# A nanobody interface on a bacterial DUF1108 family protein

The target is a small bacterial protein of the DUF1108 family, and the sequence used may represent one domain of it. The site spans several strands, their connecting loops and a neighbouring helix. The binder is a 118-residue nanobody (VHH).

Target sequence: MYYKTDDVCQKIINVDGFDFRLRVKKRAYSVEIVVLDHEGNSIDGILVSDENDLYTALDILKQSIYEWIGY

Starting binder: QVQLQESGGGLVQAGGSLRLSCAASAALDSSYTVGWYRQAPGKERAAAAAASGRGRSIAADSVKGRFTISRDNAKNTVYLQMNSLKPEDTAVYYCAAARRFSSGLDYWGQGTQVTVSS

The two are predicted to dock like this:
């Protein structure tokens, strides 16, 4: 996998009935994945190798979302 | 601005263990995600393990169960505990950190060589 430039994309994800934002930013040697609440507050983020790791990273970050919402 | 310096690499026999350390020049609070990447000869640099700002962790399938990332915020240090080492773990290991929403560069260390002999 090869990173060409800094790219940013976002999508809405639903966790436990609430919408959150997933932000994916390509970096030179990594991909940064960040989850945000509906107000734009960042909850947590993690670095991975490439976009193929996105769903695994999201599964990990869901635990930080649960902590954020009070479970 | 953060500077990262790895240590703890070296030569180890297969089945052995090593702990890599990554000293950061400034506090790595929960706004930072950190990771250990490795590059074997002729291969692309790839994540071995990473930790989120809130302490969630992920490991590559090839090292899952054997490598554990952790961090000690009081010491501004990130660790990689490497157990049950195999010759295919031979690589230069890099510590990396990125602050969420930063448009700046990722911070990277210079790398430390880990060599696993059979």
């Amino acid at each position: 996998m090869y990173y060409k430039t800094d790219d940013v994309c976002q999508k809405i994800i639903n966790v436990d009935g609430f919408d959150f934002r997933l932000r994916v930013k390509k970096r030179a040697y990594s991909v940064e994945i960040v989850v945000l609440d509906h107000e734009g507050n960042s909850i947590d983020g993690i670095l991975v190798s490439d976009e193929n790791d996105l769903y695994t990273a999201l599964d990990i970050l869901k635990q930080s979302i649960y902590e954020w919402i009070g479970y | 601005q953060v500077q990262l310096q790895e240590s703890g690499g070296g030569l180890v026999q297969a089945g052995g263990s090593l702990r890599l350390s990554c000293a950061a020049s400034a506090a790595l609070d929960s706004s930072y995600t950190v990771g250990w990447y490795r590059q074997a000869p002729g291969k692309e640099r790839a994540a071995a393990a990473a930790a989120s700002g809130r302490g969630r962790s992920i490991a590559a399938d090839s090292v899952k169960g054997r490598f554990t990332i952790s961090r000690d915020n009081a010491k501004n240090t990130v660790y990689l505990q490497m157990n049950s080492l195999k010759p295919e773990d031979t690589a230069v290991y890099y510590c990396a950190a990125a602050r969420r929403f930063s448009s700046g560069l990722d911070y990277w260390g210079q790398g430390t060589q880990v060599t696993v002999s059979s």

Every structure and binding outcome here is a computed prediction, not a measurement. Residues are numbered sequentially along each chain, without an antibody numbering scheme. Each step edits the running best, which is initially the starting binder.

## CDR2 and CDR1 beside target Leu47

Step 1 changes alanine 50 to threonine in CDR2, and the predicted association is favored over the running best. Ala50 rests against target Ile46, whereas Thr50 contacts target Leu47 and hydrogen bonds to its backbone. A small side chain with both a methyl and a hydroxyl plausibly suits a strand that offers nonpolar surface beside exposed backbone. Thr50 is carried forward.

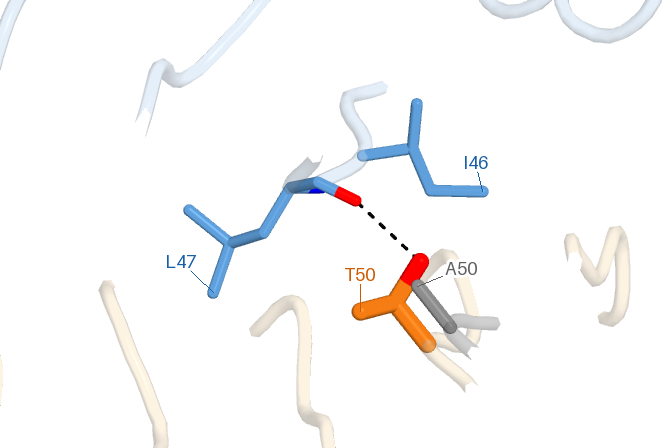
Alanine 50 to threonine near target Ile46 and Leu47, with the old side chain gray, the new one orange and target residues blue. Throughout, dashed lines are the polar contacts of just the one model drawn; the text follows the consensus of the predictions, so the two can differ.

In step 2, the CDR1 variant threonine 33 to phenylalanine may well bind less tightly than the running best, by prediction. Thr33 touches target Leu47 and hydrogen bonds to its backbone, but the variant cannot be placed reliably on the target. The ring is probably too large for this space, and Thr33 stays.

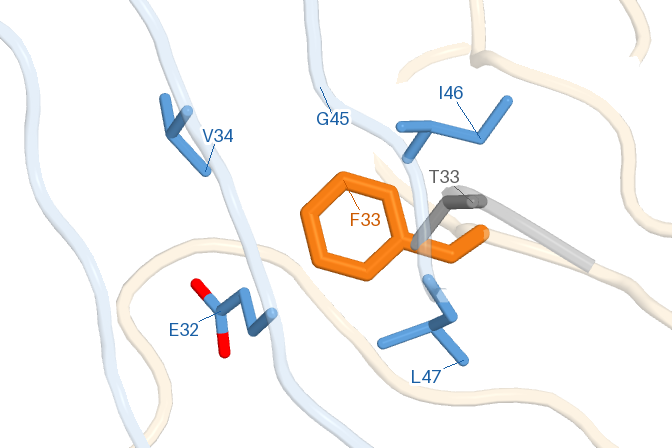
Threonine 33 to phenylalanine, with target Gly45, Ile46 and Leu47.

## CDR3 and CDR1 between target Arg27 and Leu47

Step 3 makes two CDR3 edits, alanine 98 to valine and aspartate 106 to glutamate, and the predicted outcome is a large improvement. Val98 keeps the contact with target Leu47 and also reaches Arg27. Glu106 stays against target Arg27 and extends to Ala28, hydrogen bonding to its backbone. Binder Thr33 gains a hydrogen bond to the target's Gly45 backbone, and binder Tyr37 gains one to target Ser30. The slightly larger side chains appear to fill the interface better, although their contributions cannot be separated. Both are kept.

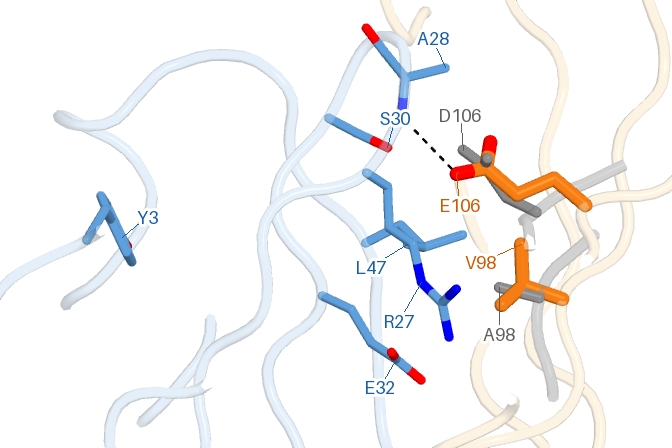
Aspartate 106 to glutamate and alanine 98 to valine, with target Arg27, Ala28 and Leu47.

For the binder carrying threonine 33 to valine, step 4, the modelled association is on par with the running best. Val33 lies against target Gly45 and Leu47, giving up the Ile46 contact and the hydrogen bond to Gly45. Together with step 2, this suggests that compact shape matters more here than the hydroxyl. The edit is not adopted.

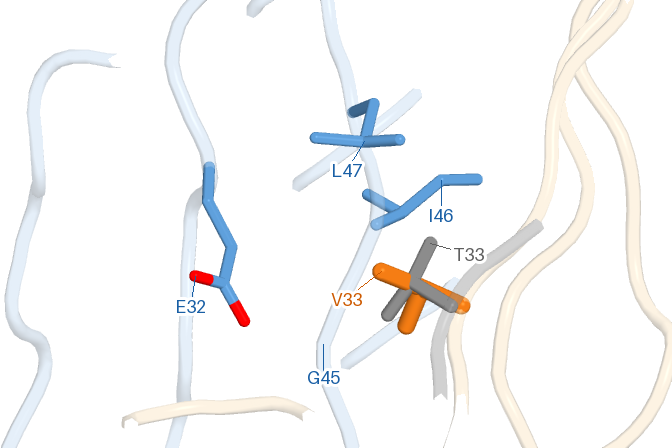
Threonine 33 to valine, with target Gly45, Ile46 and Leu47.

## CDR2 around target Asp44 and the helix

The step 5 variant, glycine 53 to asparagine with arginine 56 to tyrosine, is expected to bind less tightly than the running best. Asn53 adds hydrogen bonds to the target's Gly45 backbone. Binder Arg56 lies along target Ile60 and Gln63, hydrogen bonds to Ser64 and the Gln63 backbone, and forms a salt bridge with Glu67. Tyr56 covers the same patch but offers Glu67 only a neutral hydrogen bond. The lost charge may outweigh the new contacts, and neither edit is kept.

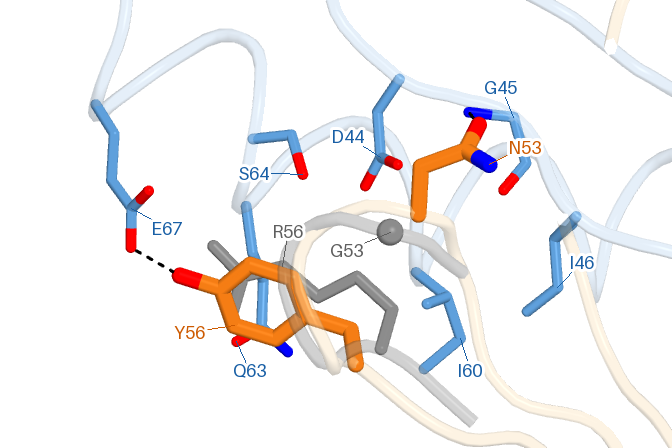
Arginine 56 to tyrosine and glycine 53 to asparagine, with target Gly45, Gln63, Ser64 and Glu67.

Step 6 changes arginine 56 to methionine and, in CDR3, phenylalanine 101 to lysine, giving a predicted decline. Met56 preserves the contacts with target Ile60 and Gln63 but none of the polar bonds. Phe101 sits against target Arg23 and Leu36, whereas Lys101 only grazes Arg23, whose charge it shares. Either loss could account for the result, and both edits are dropped.

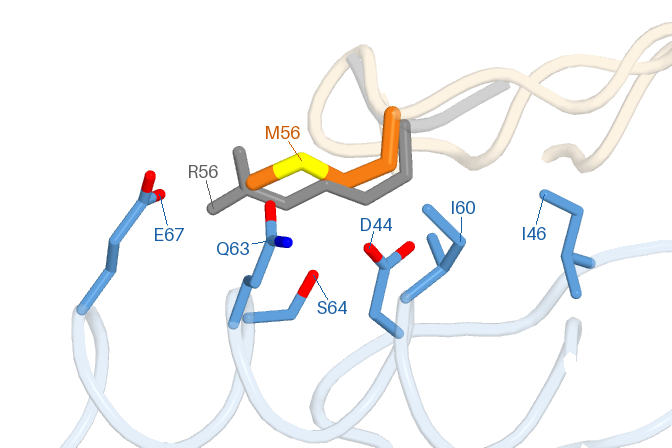
Arginine 56 to methionine, with target Ile60, Gln63, Ser64 and Glu67.

With arginine 54 to asparagine and arginine 56 to lysine, step 7, the computed association is disfavored relative to the running best. Binder Arg54 touches target Ile43, Asp44, Ser64 and Trp68 and makes its own salt bridge with Glu67. The shorter Asn54 reaches only Ile43 and Asp44. Lys56 retains its bridge to Glu67 but loses the hydrogen bonds to Gln63 and Ser64. One positive charge thus seems insufficient to replace the two arginines, which remain.

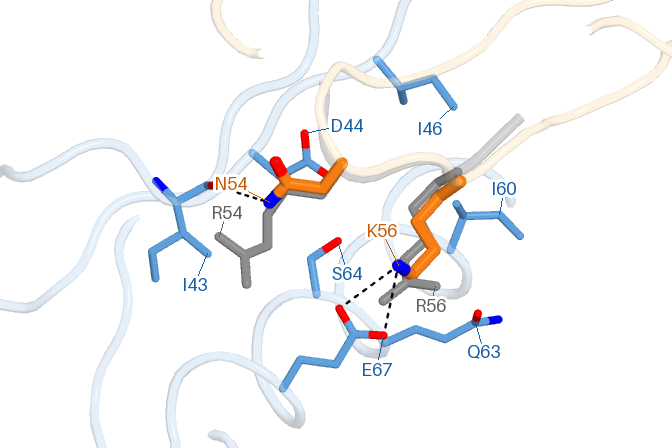
Arginine 56 to lysine and arginine 54 to asparagine, with target Ile43, Asp44, Ser64 and Glu67.

In step 8, the alanine 51 to tryptophan variant is predicted to bind far less tightly and is set aside. Neither residue makes a lasting contact with the target, and the loss of binder Thr33's hydrogen bond to target Gly45 hardly explains so large an effect. The bulky ring may disturb the nanobody's own packing beneath CDR2.

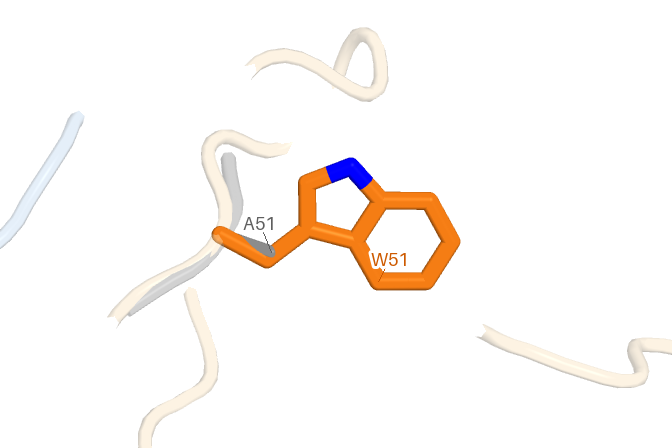
Alanine 51 to tryptophan, with no target residue near enough to be drawn.

Step 9 combines threonine 50 to alanine with arginine 54 to asparagine, and the modelled outcome is a steep decline. No dependable binding arrangement emerges. The pair removes Thr50's hydrogen bond to target Leu47 and the side chain that reaches Glu67 and Trp68. Either residue can be absent from a well-placed binder, as at the start and in step 7, so the losses may compound. The running best is unchanged.

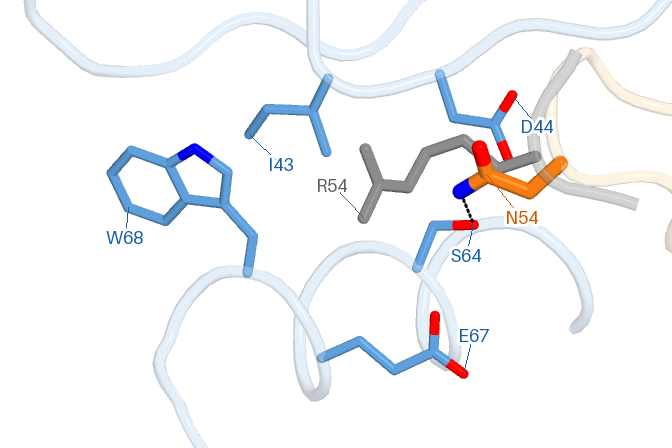
Arginine 54 to asparagine, with target Asp44, Glu67 and Trp68.

## CDR2 and CDR3 across the strands and helix

For step 10, arginine 54 to tyrosine with serine 102 to asparagine, the predicted association is on par with the running best. Tyr54 touches only target Asp44. In CDR3, Asn102 contacts target Arg23 and exchanges a backbone hydrogen bond to Arg27 for one to Lys25. Either Arg54's salt bridge is dispensable or the CDR3 changes compensate for it. Neither edit is carried forward.

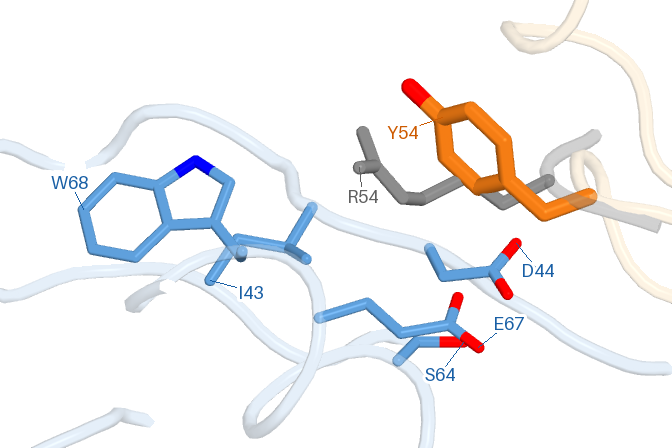
Arginine 54 to tyrosine, with target Asp44, Glu67 and Trp68.

The step 11 variant, arginine 54 to glycine with glutamate 106 to leucine, is expected to bind much less tightly. The nanobody docks differently: Gly54 has no stable contact, and Leu106 leaves target Arg27 and Ala28 for Leu47, Val48 and Thr56. Removing charged residues from both ends of the interface may leave too little to set the orientation. Both edits are discarded.

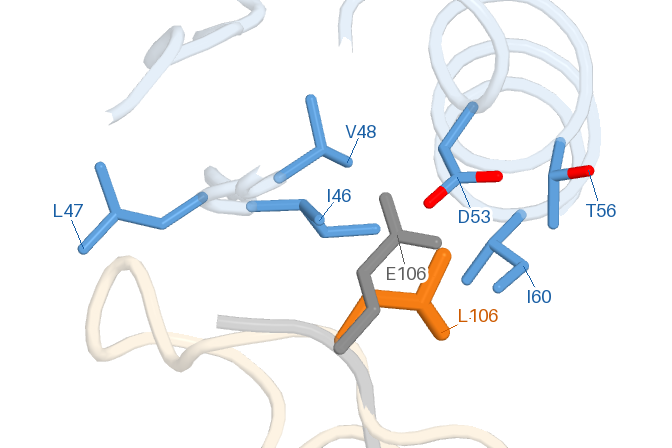
Glutamate 106 to leucine, with the old binder laid onto the new pose beside target Leu47, Val48 and Thr56.

Step 12 changes threonine 50 to arginine and arginine 56 to histidine, for a large predicted decline. The variant's position on the target is uncertain. Arginine probably crowds the space that Thr50 occupies beside target Leu47, while the shorter, mostly neutral histidine is unlikely to reproduce the salt bridge with Glu67. Neither is retained.

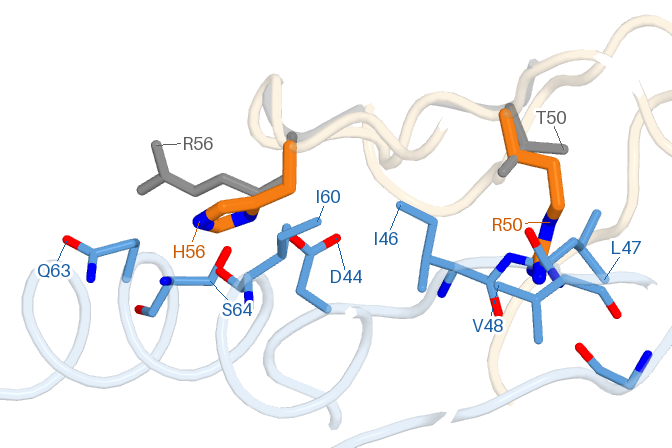
Arginine 56 to histidine and threonine 50 to arginine, with the variant laid onto the earlier pose near target Leu47, Ile60 and Gln63.

With serine 52 to aspartate and arginine 54 to glutamine, step 13, the computed association is strongly disfavored. Ser52 hydrogen bonds to target Asp44 and touches Ile46, but neither new residue holds a contact. The binder shifts, and its Arg56 now pairs with target Asp44. Repulsion between the two aspartates is a plausible cause, although the edits are not tested separately. Both are dropped.

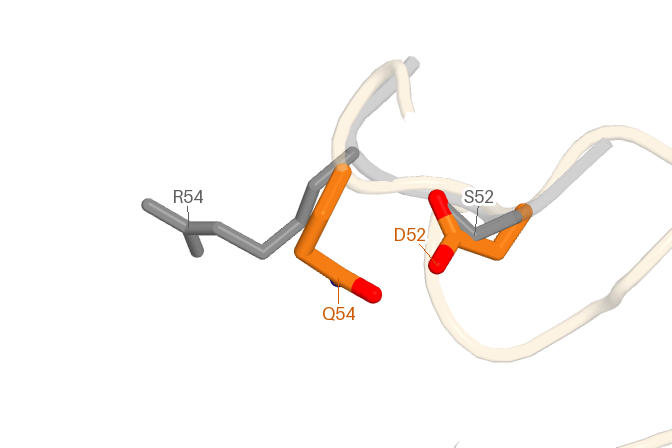
Arginine 54 to glutamine and serine 52 to aspartate, with the old binder laid onto the new pose and no target residue close enough to show.

In step 14, the variant with arginine 54 to asparagine and arginine 56 to leucine may well bind less tightly, according to the prediction. Asn54 stays against target Asp44 and hydrogen bonds to Ser64, while Leu56 makes only nonpolar contact with Ile60 and Gln63. Target Glu67 loses both salt bridges, a likely cost, and the running best stands.

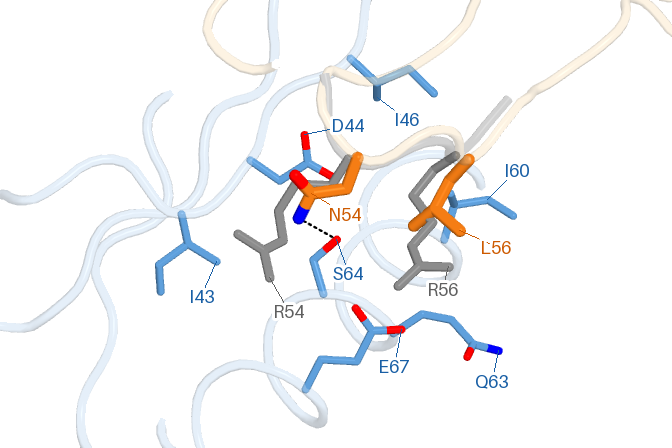
Arginine 56 to leucine and arginine 54 to asparagine, with target Asp44, Ile60, Ser64 and Glu67.

Step 15 makes the edit arginine 56 to leucine alone, and the predicted outcome is a decline. Leucine again touches target Ile60 and Gln63 without bonding to Gln63, Ser64 or Glu67. This isolates the position and suggests that nonpolar contact cannot substitute for arginine's charged, hydrogen-bonding tip. Arg56 stays.

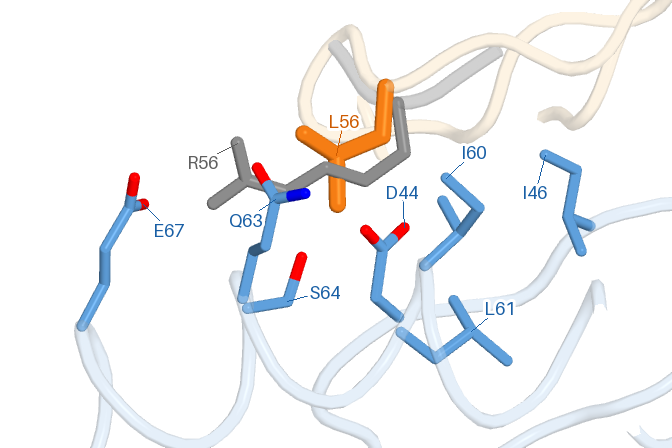
Arginine 56 to leucine, with target Ile60, Gln63, Ser64 and Glu67.

## The target's Asp53 loop and neighbouring surfaces

For step 16, isoleucine 58 to tyrosine with arginine 99 to lysine, the modelled association is favored over the running best. In CDR2, Tyr58 keeps isoleucine's contacts with target Ile46, Val48, Thr56 and Ile60 and adds hydrogen bonds to Ser49 and Asp53. A ring with a terminal hydroxyl appears to suit this nonpolar patch with a polar rim. In CDR3, Arg99 only brushes the target, whereas the Lys99 backbone hydrogen bonds to target Arg27. Binder Arg100 and Glu106 also gain salt bridges to target Asp44 and Arg27, respectively. The edits share the credit and are both kept.

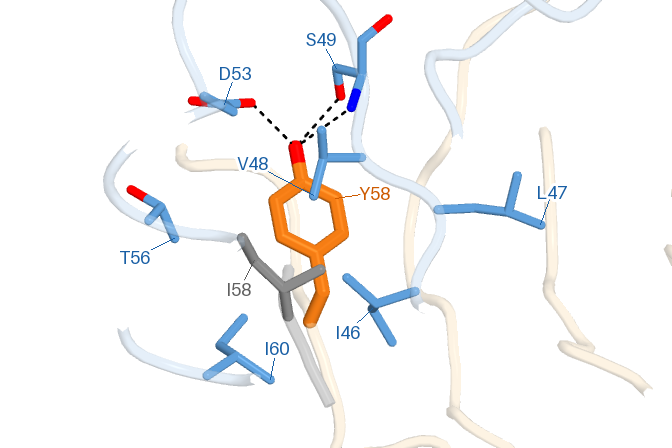
Isoleucine 58 to tyrosine, with target Val48, Ser49, Asp53 and Thr56.

The step 17 variant, tyrosine 58 to alanine with glutamate 106 to phenylalanine, is predicted to bind far less tightly and has no well-defined placement. Alanine is too small to cover the patch under Tyr58, and phenylalanine cannot form a salt bridge with target Arg27. Either loss may contribute, and neither edit is kept.

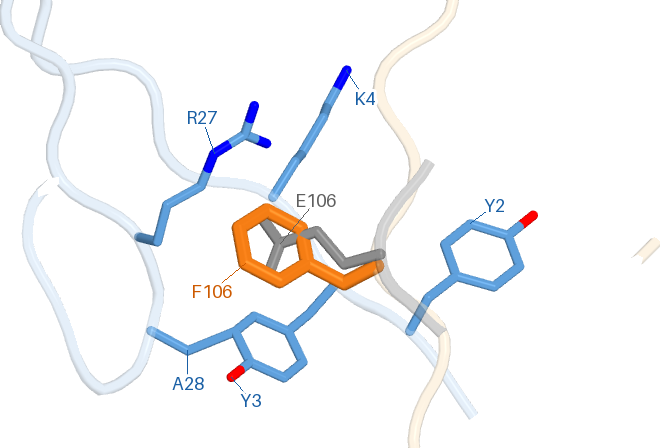
Glutamate 106 to phenylalanine, with the variant laid onto the earlier pose near target Arg27 and Ala28.

Step 18 changes glycine 53 to leucine and arginine 56 to leucine, and the computed outcome is a decline. Leu53 adds contact with target Asp44 and Gly45 and a backbone hydrogen bond to Gly45. Leu56 touches only target Ile60, losing Gln63, Ser64 and Glu67. As in step 5, extra contact at position 53 apparently fails to offset the loss of Arg56. The edits are not adopted.

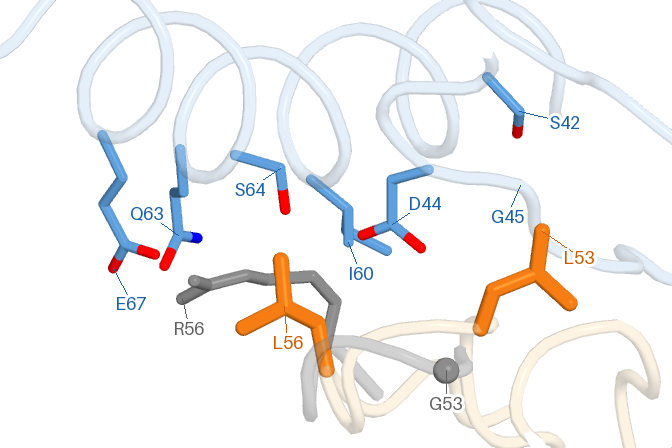
Arginine 56 to leucine and glycine 53 to leucine, with target Asp44, Gly45, Ile60 and Glu67.

## The whole interface

The overall best is the step 16 design, which carries Thr50, Tyr58, Val98, Lys99 and Glu106. It has a confidently modelled interface and is predicted to bind far better than the starting binder.

Final binder: QVQLQESGGGLVQAGGSLRLSCAASAALDSSYTVGWYRQAPGKERAAAATASGRGRSYAADSVKGRFTISRDNAKNTVYLQMNSLKPEDTAVYYCAAVKRFSSGLEYWGQGTQVTVSS

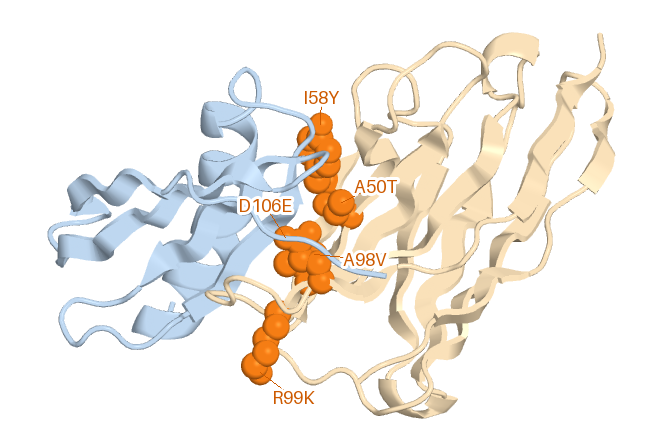
The final complex, with the target pale blue, the binder pale orange and side chains that differ from the start as orange spheres.

Along the target strand bearing Gly45 to Leu47, the predictions favor compact binder residues: threonine at 50, threonine or valine at 33, and serine at 52 beside target Asp44. On the helix they favor arginine at binder position 56, which combines contact with target Ile60, a hydrogen bond to Ser64 and a salt bridge to Glu67. Arg54 supports the same acidic region, though the evidence for it is less firm.

The favored design also places Tyr58 between the target's nonpolar patch and Asp53, and Val98 and Glu106 against target Arg27, with Lys99 bonding there through its backbone. Each of these entered as part of a pair. Binder Arg100 holds target Asp44, and Phe101 covers Val34 and Leu36. The predictions argue against bulky residues at binder positions 33 and 51 and against leucine at 56. From paired edits only, they also discourage other replacements at 56, arginine at 50, an acid at 52, alanine at 58, lysine at 101 and a nonpolar residue at 106.